# Substitutions in a minibinder against DinB

The target is the damage-inducible protein DinB, or possibly one domain of it.

Target sequence: MISAEYCRLMSRYNTWQNTSLVTAADGLTEIARHKDRGAFFQSIAATLNHLYWADALILQRLKGNERPEKTITHSLTSPSDWNEFKALRSKRDEEIEEWAAGLGDADLNGMVVWYPGDGSTRIEKPKTLCAAELFNHQTHHRGQVHAMLTAAGAEPEPTDLSVLP

Starting minibinder sequence: GDVNDPTSPEGKAKDRAKLAALIALKATLEAQIQALENRYPFTYDPRKWYSPEMQEYRRLILAKVRAEVAMKETRARLAQ

Folding the sequences together gives this model.
Amino acid sequence: MISAEYCRLMSRYNTWQNTSLVTAADGLTEIARHKDRGAFFQSIAATLNHLYWADALILQRLKGNERPEKTITHSLTSPSDWNEFKALRSKRDEEIEEWAAGLGDADLNGMVVWYPGDGSTRIEKPKTLCAAELFNHQTHHRGQVHAMLTAAGAEPEPTDLSVLP
Amino acid sequence: GDVNDPTSPEGKAKDRAKLAALIALKATLEAQIQALENRYPFTYDPRKWYSPEMQEYRRLILAKVRAEVAMKETRARLAQ
Repeated sequence: MISAEYCRLMSRYNTWQNTSLVTAADGLTEIARHKDRGAFFQSIAATLNHLYWADALILQRLKGNERPEKTITHSLTSPSDWNEFKALRSKRDEEIEEWAAGLGDADLNGMVVWYPGDGSTRIEKPKTLCAAELFNHQTHHRGQVHAMLTAAGAEPEPTDLSVLP
Repeated sequence: GDVNDPTSPEGKAKDRAKLAALIALKATLEAQIQALENRYPFTYDPRKWYSPEMQEYRRLILAKVRAEVAMKETRARLAQ
């Protein structure tokens, strides 16, 4: 379905785009980052927190890392400190790039298994599907953040994959 | 006195009243959140993500954060 080289490309895109959005959000006040702007998770801050948490969850499925401790709803409010969030987002982006750098195509073969929620349901899906979901989920919610940022008068960088630095 | 000047007596009185109101609002939101948690196990399930009770739970959680951010700003103004 997807290649290791695709994962490397999209991991670099993820870092570029997160840096762009975080830099734009850094120019807002803390109140402005938390303002309810009508997005699914209401605000820039909550949507960015969700992205940070969800990347860890999907990486757990791909790498066998520990499951994030927080539920999806509580992930919307953590990290609560903006400077802490910026540092943690950057570190997560490095982790994602390191994961992709270590991939060969054979590493994407096979199935992944996880137990969402209370652990009562077993889910088994192709590993390539979960790798694609990492990048698809990122782009989906970054689109929401980008829309909120431009509505707030911020100016994130271009989003076209073809102009990746 | 200028009520918009955070260092004036009028500005400090306005900010103290605002802080008291935010503390009360946060306490109300916490009680509402607890009531929902007592009635519903809030676990991730994509099929329930749009349920009215999950939407209300998220609304309350995020409203509490907005109150906390406003409290933080108000305390900073009072410290001037």

All structures and effects on binding described here are computed, and none has been measured.

## Y44F/R59A/R66L

Y44F/R59A/R66L ranks far worse than the starting sequence, which remains the parent. In the parent, the binder's loop residue Tyr44 packs on target Ile72. On the binder's second helix, Arg59 only grazes target Gln42, while Arg66 hydrogen-bonds to it and lies against target His34. Leucine cannot make that bond, but the new design has no reliable pose from which to identify a cause.

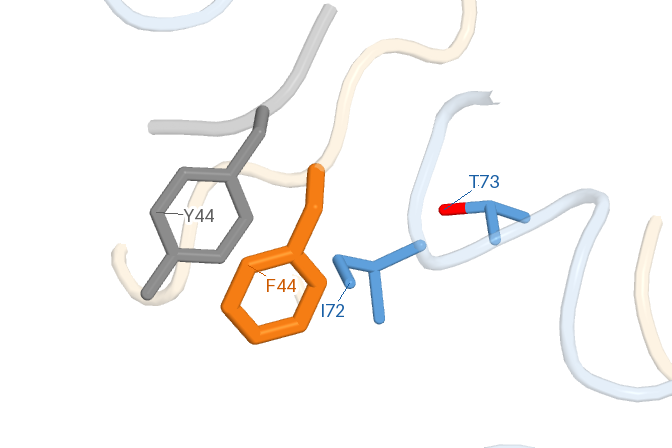
Y44F near target Ile72 and Thr73, with the old side chain gray, the new one orange and target residues blue. Each close-up shows one of several predicted models, with close polar atoms joined by dashes; the discussion ignores those that don't recur across predictions.

## T43G/E73Q

Predicted binding is weaker with T43G/E73Q. In the binder's loop, Gly43 replaces threonine's packing on target Gly117 with a backbone hydrogen bond, while Gln73 on the helix loses glutamate's contact with target Ile31. The pose shifts, separating binder Tyr44 from target Ile72 and breaking the hydrogen bond from binder Tyr57 to target His74. These losses may outweigh the new bond.

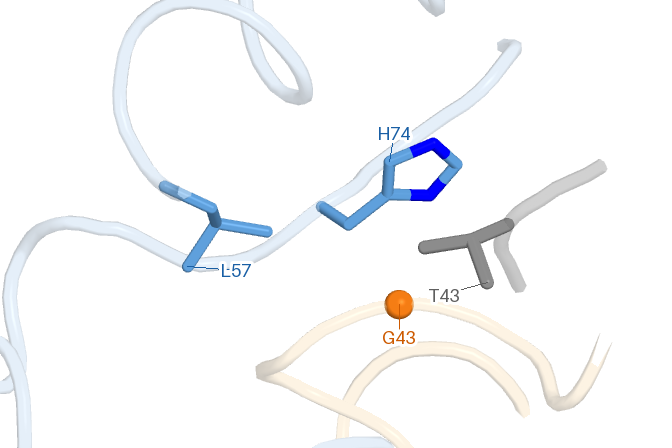
T43G with target Leu57 and His74, the old binder overlaid on the new pose.

## R59S/K72N

R59S/K72N leaves predicted binding about the same, and the parent is kept. Binder Ser59, like the arginine, hardly reaches target Gln42. Binder Asn72, shorter and uncharged, gives up lysine's salt bridge with target Glu30. That bridge appears dispensable, as charge pairs exposed to water often are.

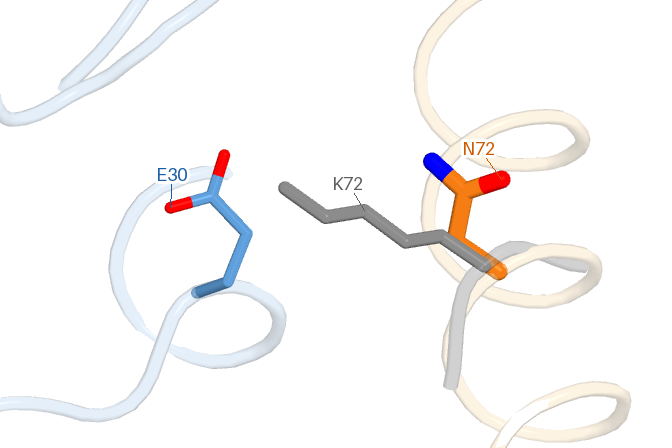
K72N beside target Glu30.

## K48N/E56L

The predicted effect of K48N/E56L is neutral, so neither substitution is retained. Binder positions 48, in the loop, and 56, on the helix, have no lasting target contact before or after. A hydrogen bond appears between binder Arg47 and target Thr121, without evident benefit.

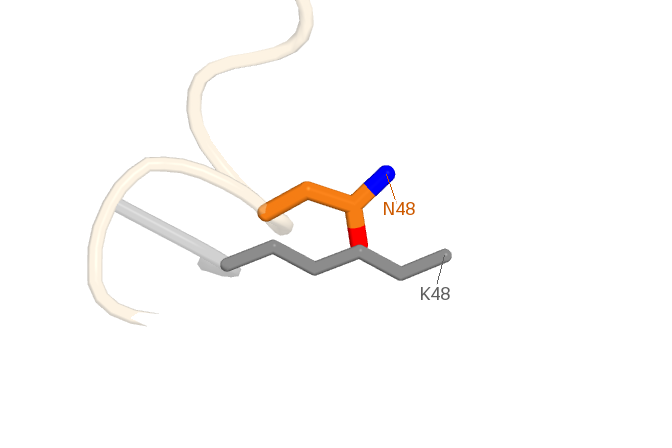
K48N, with no target residue near enough to draw.

## R66N/V69L/K72F

With R66N/V69L/K72F, predicted binding is far weaker. This stretch of binder helix ordinarily places Arg66 against target His34 and Gln42, Val69 against target Glu30, Ile31 and His34, and Lys72 opposite target Glu30. No dependable pose emerges for the new design. Since losing the Lys72 bridge was tolerated earlier, the shorter residue at 66 or the added bulk at 69 and 72 is a likelier cause.

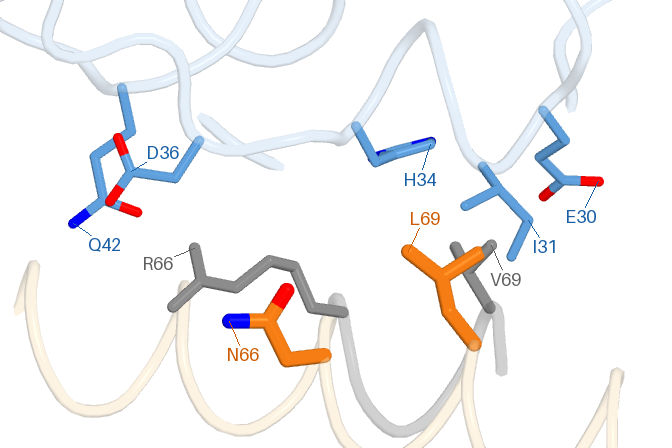
V69L and R66N with target Glu30, Ile31, His34, Asp36 and Gln42.

## R58I/E73D

R58I/E73D ranks better and becomes the parent sequence. On the binder helix, Arg58 packed on target Phe41 and Leu76; Ile58 keeps the Leu76 contact, and the shorter Asp73 still meets target Ile31. Binder Met54 and Ile61 gain packing on target Ile72 and Thr73, respectively. Binder Tyr57 trades its packing on Thr73 and its bond to target His74 for a hydrogen bond to Thr73, and binder Leu62 leaves Leu76.

Isoleucine plausibly suits this hydrophobic patch better than a charged arginine, although the two substitutions are not tested separately.

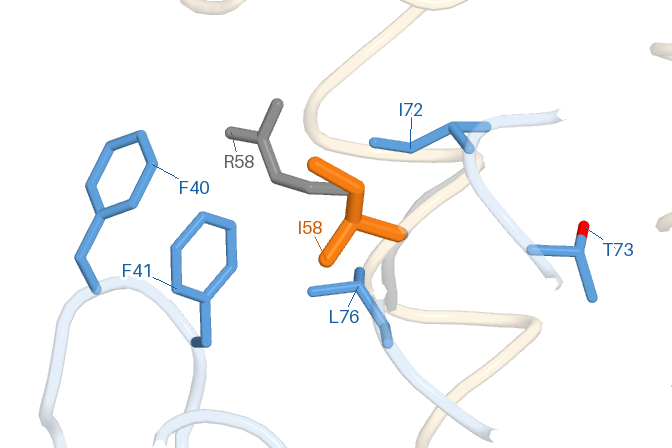
R58I among target Phe40, Phe41, Ile72, Thr73 and Leu76.

## I61W/V69I

I61W/V69I has a negative predicted effect. Both larger helix residues keep their partners: binder Trp61 rests on target Thr73, and binder Ile69 on target Glu30, Ile31 and His34. Nearby, binder Tyr57 packs on Thr73 instead of hydrogen-bonding to it, and binder Val65 leaves His34, while binder Trp49 gains target His50. The extra bulk may disturb how the helix sits, but the contacts give no clear explanation.

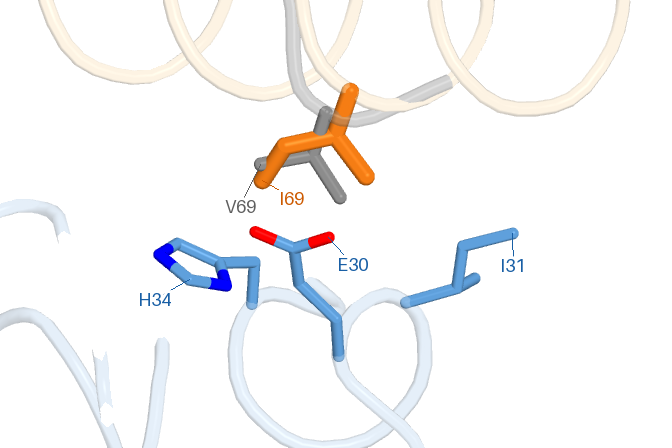
V69I against target Glu30, Ile31 and His34.

## R59L/L62E

The R59L/L62E design ranks far worse than its parent. Binder position 59 remains marginal to the interface. Binder Leu62, however, packed on target Phe41, Gln42 and Ala46, and Glu62 retains only Gln42. The likely cost is replacing a hydrophobic contact with a carboxylate that finds no charged partner.

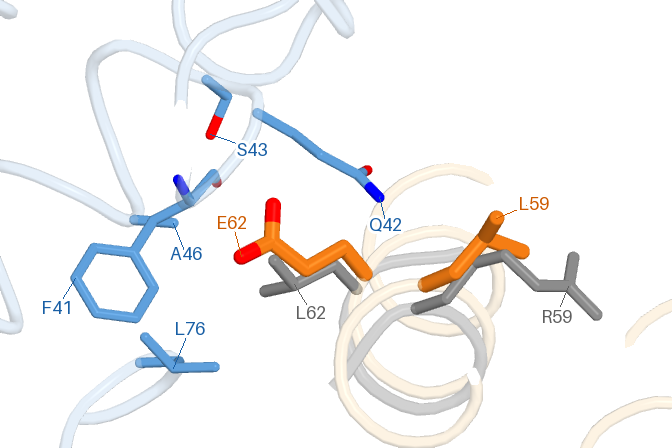
L62E and R59L with target Phe41, Gln42, Ser43, Ala46 and Leu76.

## F42E/D45Q/I61M

Predicted binding weakens with F42E/D45Q/I61M. In the binder's loop, Glu42 hydrogen-bonds to target Thr71 and Thr73, where phenylalanine made little contact, but Gln45 loses aspartate's packing on target Gly117. On the helix, Met61 lies on target Thr77 instead of Thr73. Binder Thr43 also leaves Gly117, and binder Met54 moves from target Ile72 to Thr73. The new polar contacts apparently fail to repay the lost packing.

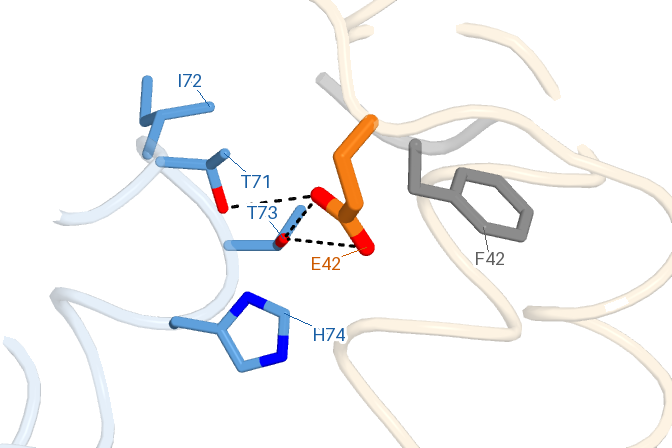
F42E beside target Thr71, Ile72, Thr73 and His74.

## L62N/V65S/D73E

For L62N/V65S/D73E, the predicted effect is negative. Binder Asn62 hydrogen-bonds to the backbone of target Phe41 and still meets Gln42, but lacks leucine's packing on Phe41 and Ala46. Binder Ser65 only brushes target His34 and Thr77, where valine packed, and binder Glu73 keeps the target Ile31 contact. Making this helix face more polar seems costly even with an added hydrogen bond.

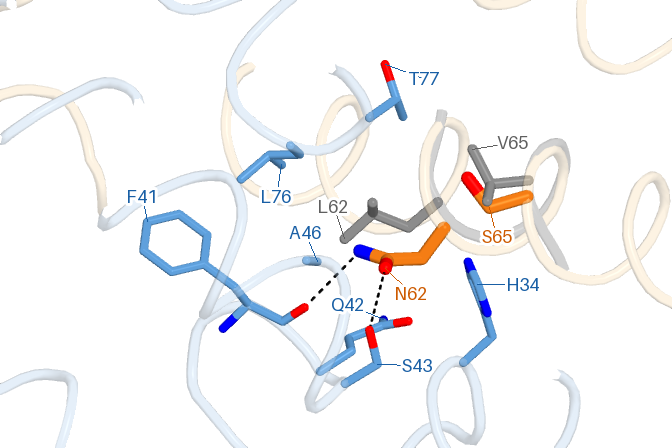
L62N and V65S with target His34, Phe41, Gln42, Ser43, Ala46, Leu76 and Thr77.

## R59L/L62S/R66T

R59L/L62S/R66T makes predicted binding much weaker. Binder Leu59 now packs on target Gln42, but binder Ser62 no longer reaches target Phe41 or Ala46. Binder Thr66 loses arginine's hydrogen bond to Gln42 and most of its contact with target His34. Positions 62 and 66 sit a helical turn apart, and shortening both probably leaves this surface poorly covered.

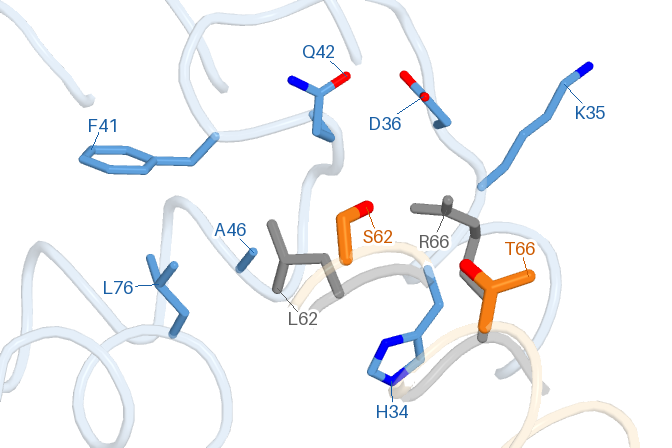
L62S and R66T with target His34, Lys35, Asp36, Phe41, Gln42, Ala46 and Leu76.

## M54W/V69R

M54W/V69R ranks far below the parent. Binder Trp54 packs on target Ile72, as methionine did. Binder Arg69 forms a salt bridge with target Glu30 and hydrogen bonds to target His34 and the Ser80 backbone, but gives up valine's packing on target Ile31. Binder Lys72 loses its own bridge to Glu30, and binder Leu62 leaves target Phe41. A long, charged residue may fit poorly in valine's place, though the tryptophan could also contribute.

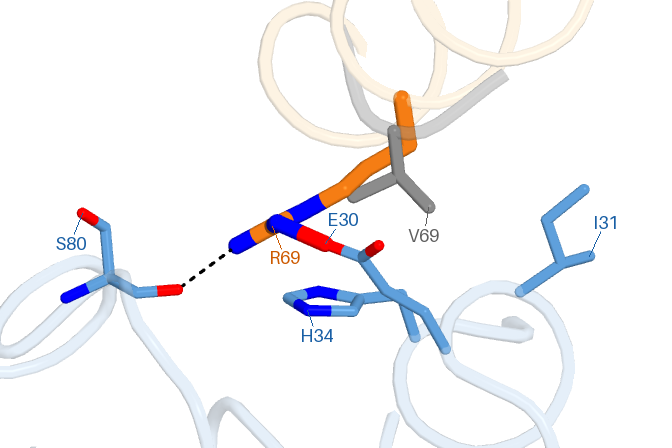
V69R with target Glu30, Ile31, His34 and Ser80.

## R59Y/V69I

Predicted binding is essentially unchanged by R59Y/V69I, and the parent stays. Binder Tyr59 scarcely meets target Gln42, while binder Ile69 preserves valine's contacts with target Glu30, Ile31 and His34. As in I61W/V69I, the Tyr57 hydrogen bond and the Val65 contact with His34 disappear from the binder. Their loss is tolerated here, which points toward Trp61 as the earlier liability.

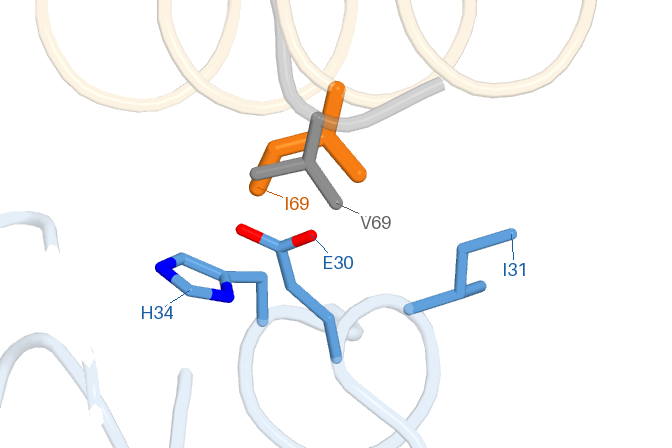
V69I next to target Glu30, Ile31 and His34.

## P41K/R47G/V65T

P41K/R47G/V65T strengthens predicted binding and becomes the parent sequence. In the binder's loop, Pro41 had no stable target contact, whereas Lys41 packs on target Asp118 and forms a salt bridge with it. Gly47 drops arginine's faint contact with target Pro116 and Thr121. On the helix, Thr65 touches target His34 and Thr77 more lightly than valine did.

Binder Tyr44 gains packing on target Pro116 and Gly117 and a hydrogen bond to the Gly117 backbone, while binder Thr43 leaves Gly117 and binder Tyr57 loses its bond to target Thr73. Removing a proline and adding a glycine may let the loop settle more favorably, but no substitution can be credited alone.

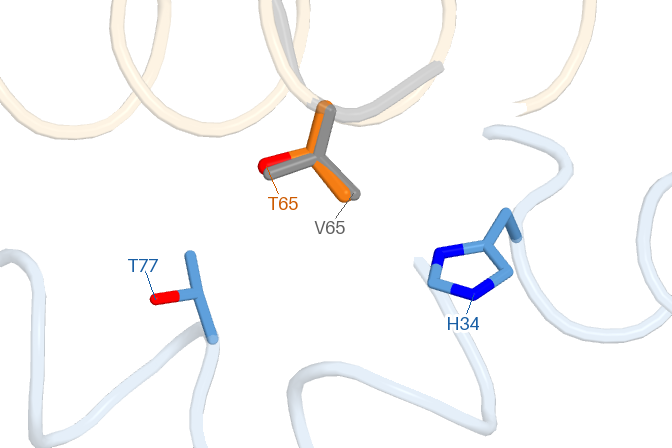
V65T beside target His34 and Thr77.

## K41H/L62F/R66N

K41H/L62F/R66N has a strongly negative predicted effect. Binder His41 loses lysine's hold on target Asp118. Binder Phe62 reaches target Leu76 and Thr77 but leaves Phe41, and binder Asn66 lacks the bond to target Gln42 and barely meets His34. The pose shifts, taking binder Tyr44 off target Trp53, Leu57 and Lys70 and onto Ile72. Both loop and helix are disturbed, so the cause may be shared.

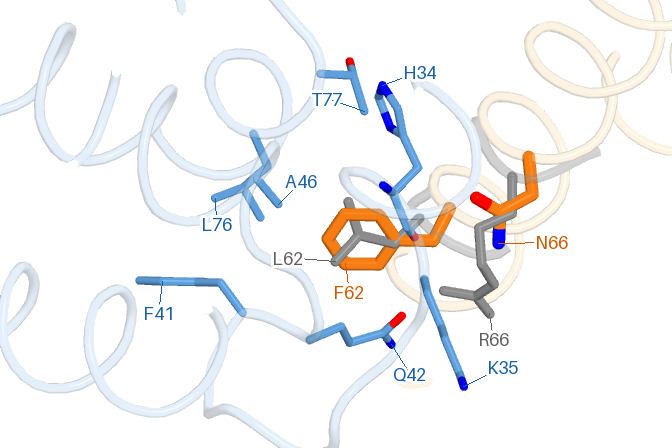
L62F and R66N with target His34, Lys35, Phe41, Gln42, Ala46, Leu76 and Thr77.

## P46E/I61G/R66N

Predicted binding is far weaker for P46E/I61G/R66N. In the loop, binder Glu46 adds a salt bridge to target Arg61 and a hydrogen bond to target Trp114, where proline had no steady partner. Binder Gly61 loses isoleucine's packing on target Ile72 and Thr73, and glycine also tends to destabilize helices. Binder Asn66 bonds to the backbone of target His34 in place of arginine's contacts with His34 and Gln42. Binder Tyr44 also loses target Lys70, Pro116 and its Gly117 backbone bond. Again, new polar contacts seem unable to offset lost packing.

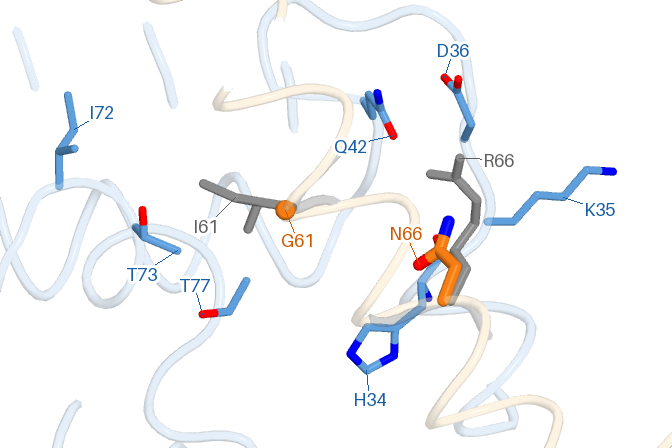
R66N and I61G with target His34, Lys35, Asp36, Gln42, Ile72, Thr73 and Thr77.

## P46M/M54K/Y57S

P46M/M54K/Y57S ranks much worse than the parent. Binder Met46, like proline, has no consistent target contact. Helix residues Met54 and Tyr57 both packed on target Ile72, whereas Lys54 and Ser57 only skim that region. Binder Tyr44 and Asp45 also lose their hydrogen bonds to the target Gly117 backbone. Uncovering hydrophobic Ile72 and loosening the loop are both plausible causes.

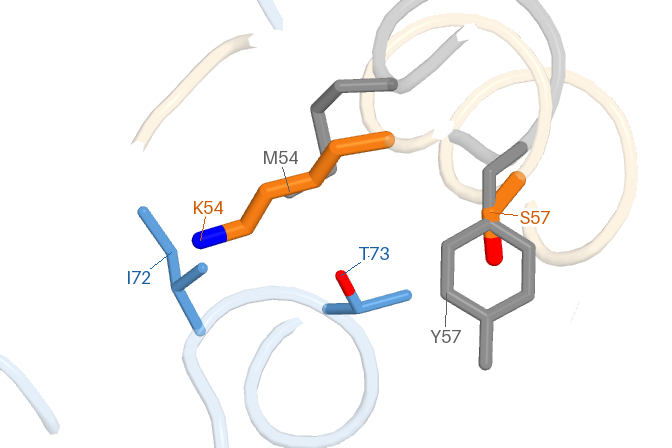
M54K and Y57S near target Ile72 and Thr73.

## The resulting design

The best design carries P41K/R47G/R58I/V65T/E73D. It ranks far better than the starting sequence, and its interface is predicted with confidence.

Final sequence: GDVNDPTSPEGKAKDRAKLAALIALKATLEAQIQALENRYKFTYDPGKWYSPEMQEYIRLILAKTRAEVAMKDTRARLAQ

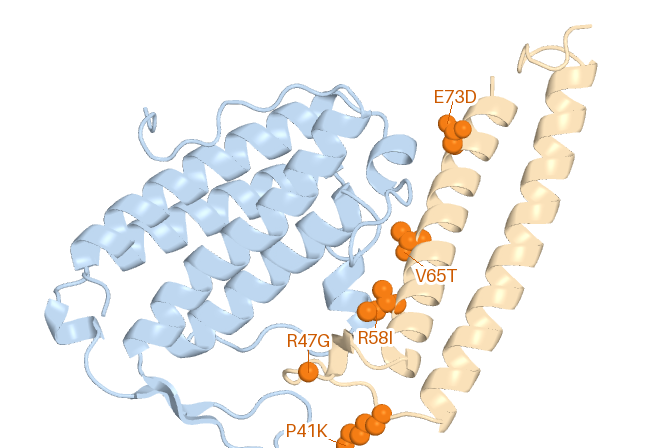
The final complex, with the target pale blue, the binder pale orange and side chains that differ from the start shown as orange spheres.

## What the predictions favor against DinB

The predictions favor hydrophobic packing along the binder's second helix: Met54, Tyr57 and Ile61 over target Ile72, Ile58 on target Phe41 and Leu76, and Leu62 on target Phe41, Gln42 and Ala46. Every design replacing Leu62 ranks worse, as does every design replacing Arg66, whose long side chain spans target His34 and Gln42. Position 69 appears to need a compact, branched residue, valine or isoleucine, against target Glu30, Ile31 and His34.

In the binder's loop, the favored arrangement has aromatic Trp49 on target Phe40, Phe41, His50, Trp53 and Ile72, and Tyr44 on target Trp53, Leu57, Lys70 and Pro116. Tyr44 and Asp45 hydrogen-bond to the target Gly117 backbone, and a positive charge at 41 pairs with target Asp118. Binder positions 48, 56 and 59 appear more permissive, and the Lys72 salt bridge seems optional.

The predictions disfavor shortening Arg66, putting polar or aromatic residues at 62, placing tryptophan or glycine at 61, and trading packing for extra hydrogen bonds or salt bridges. Because every design combines substitutions, these preferences for individual positions remain inferences.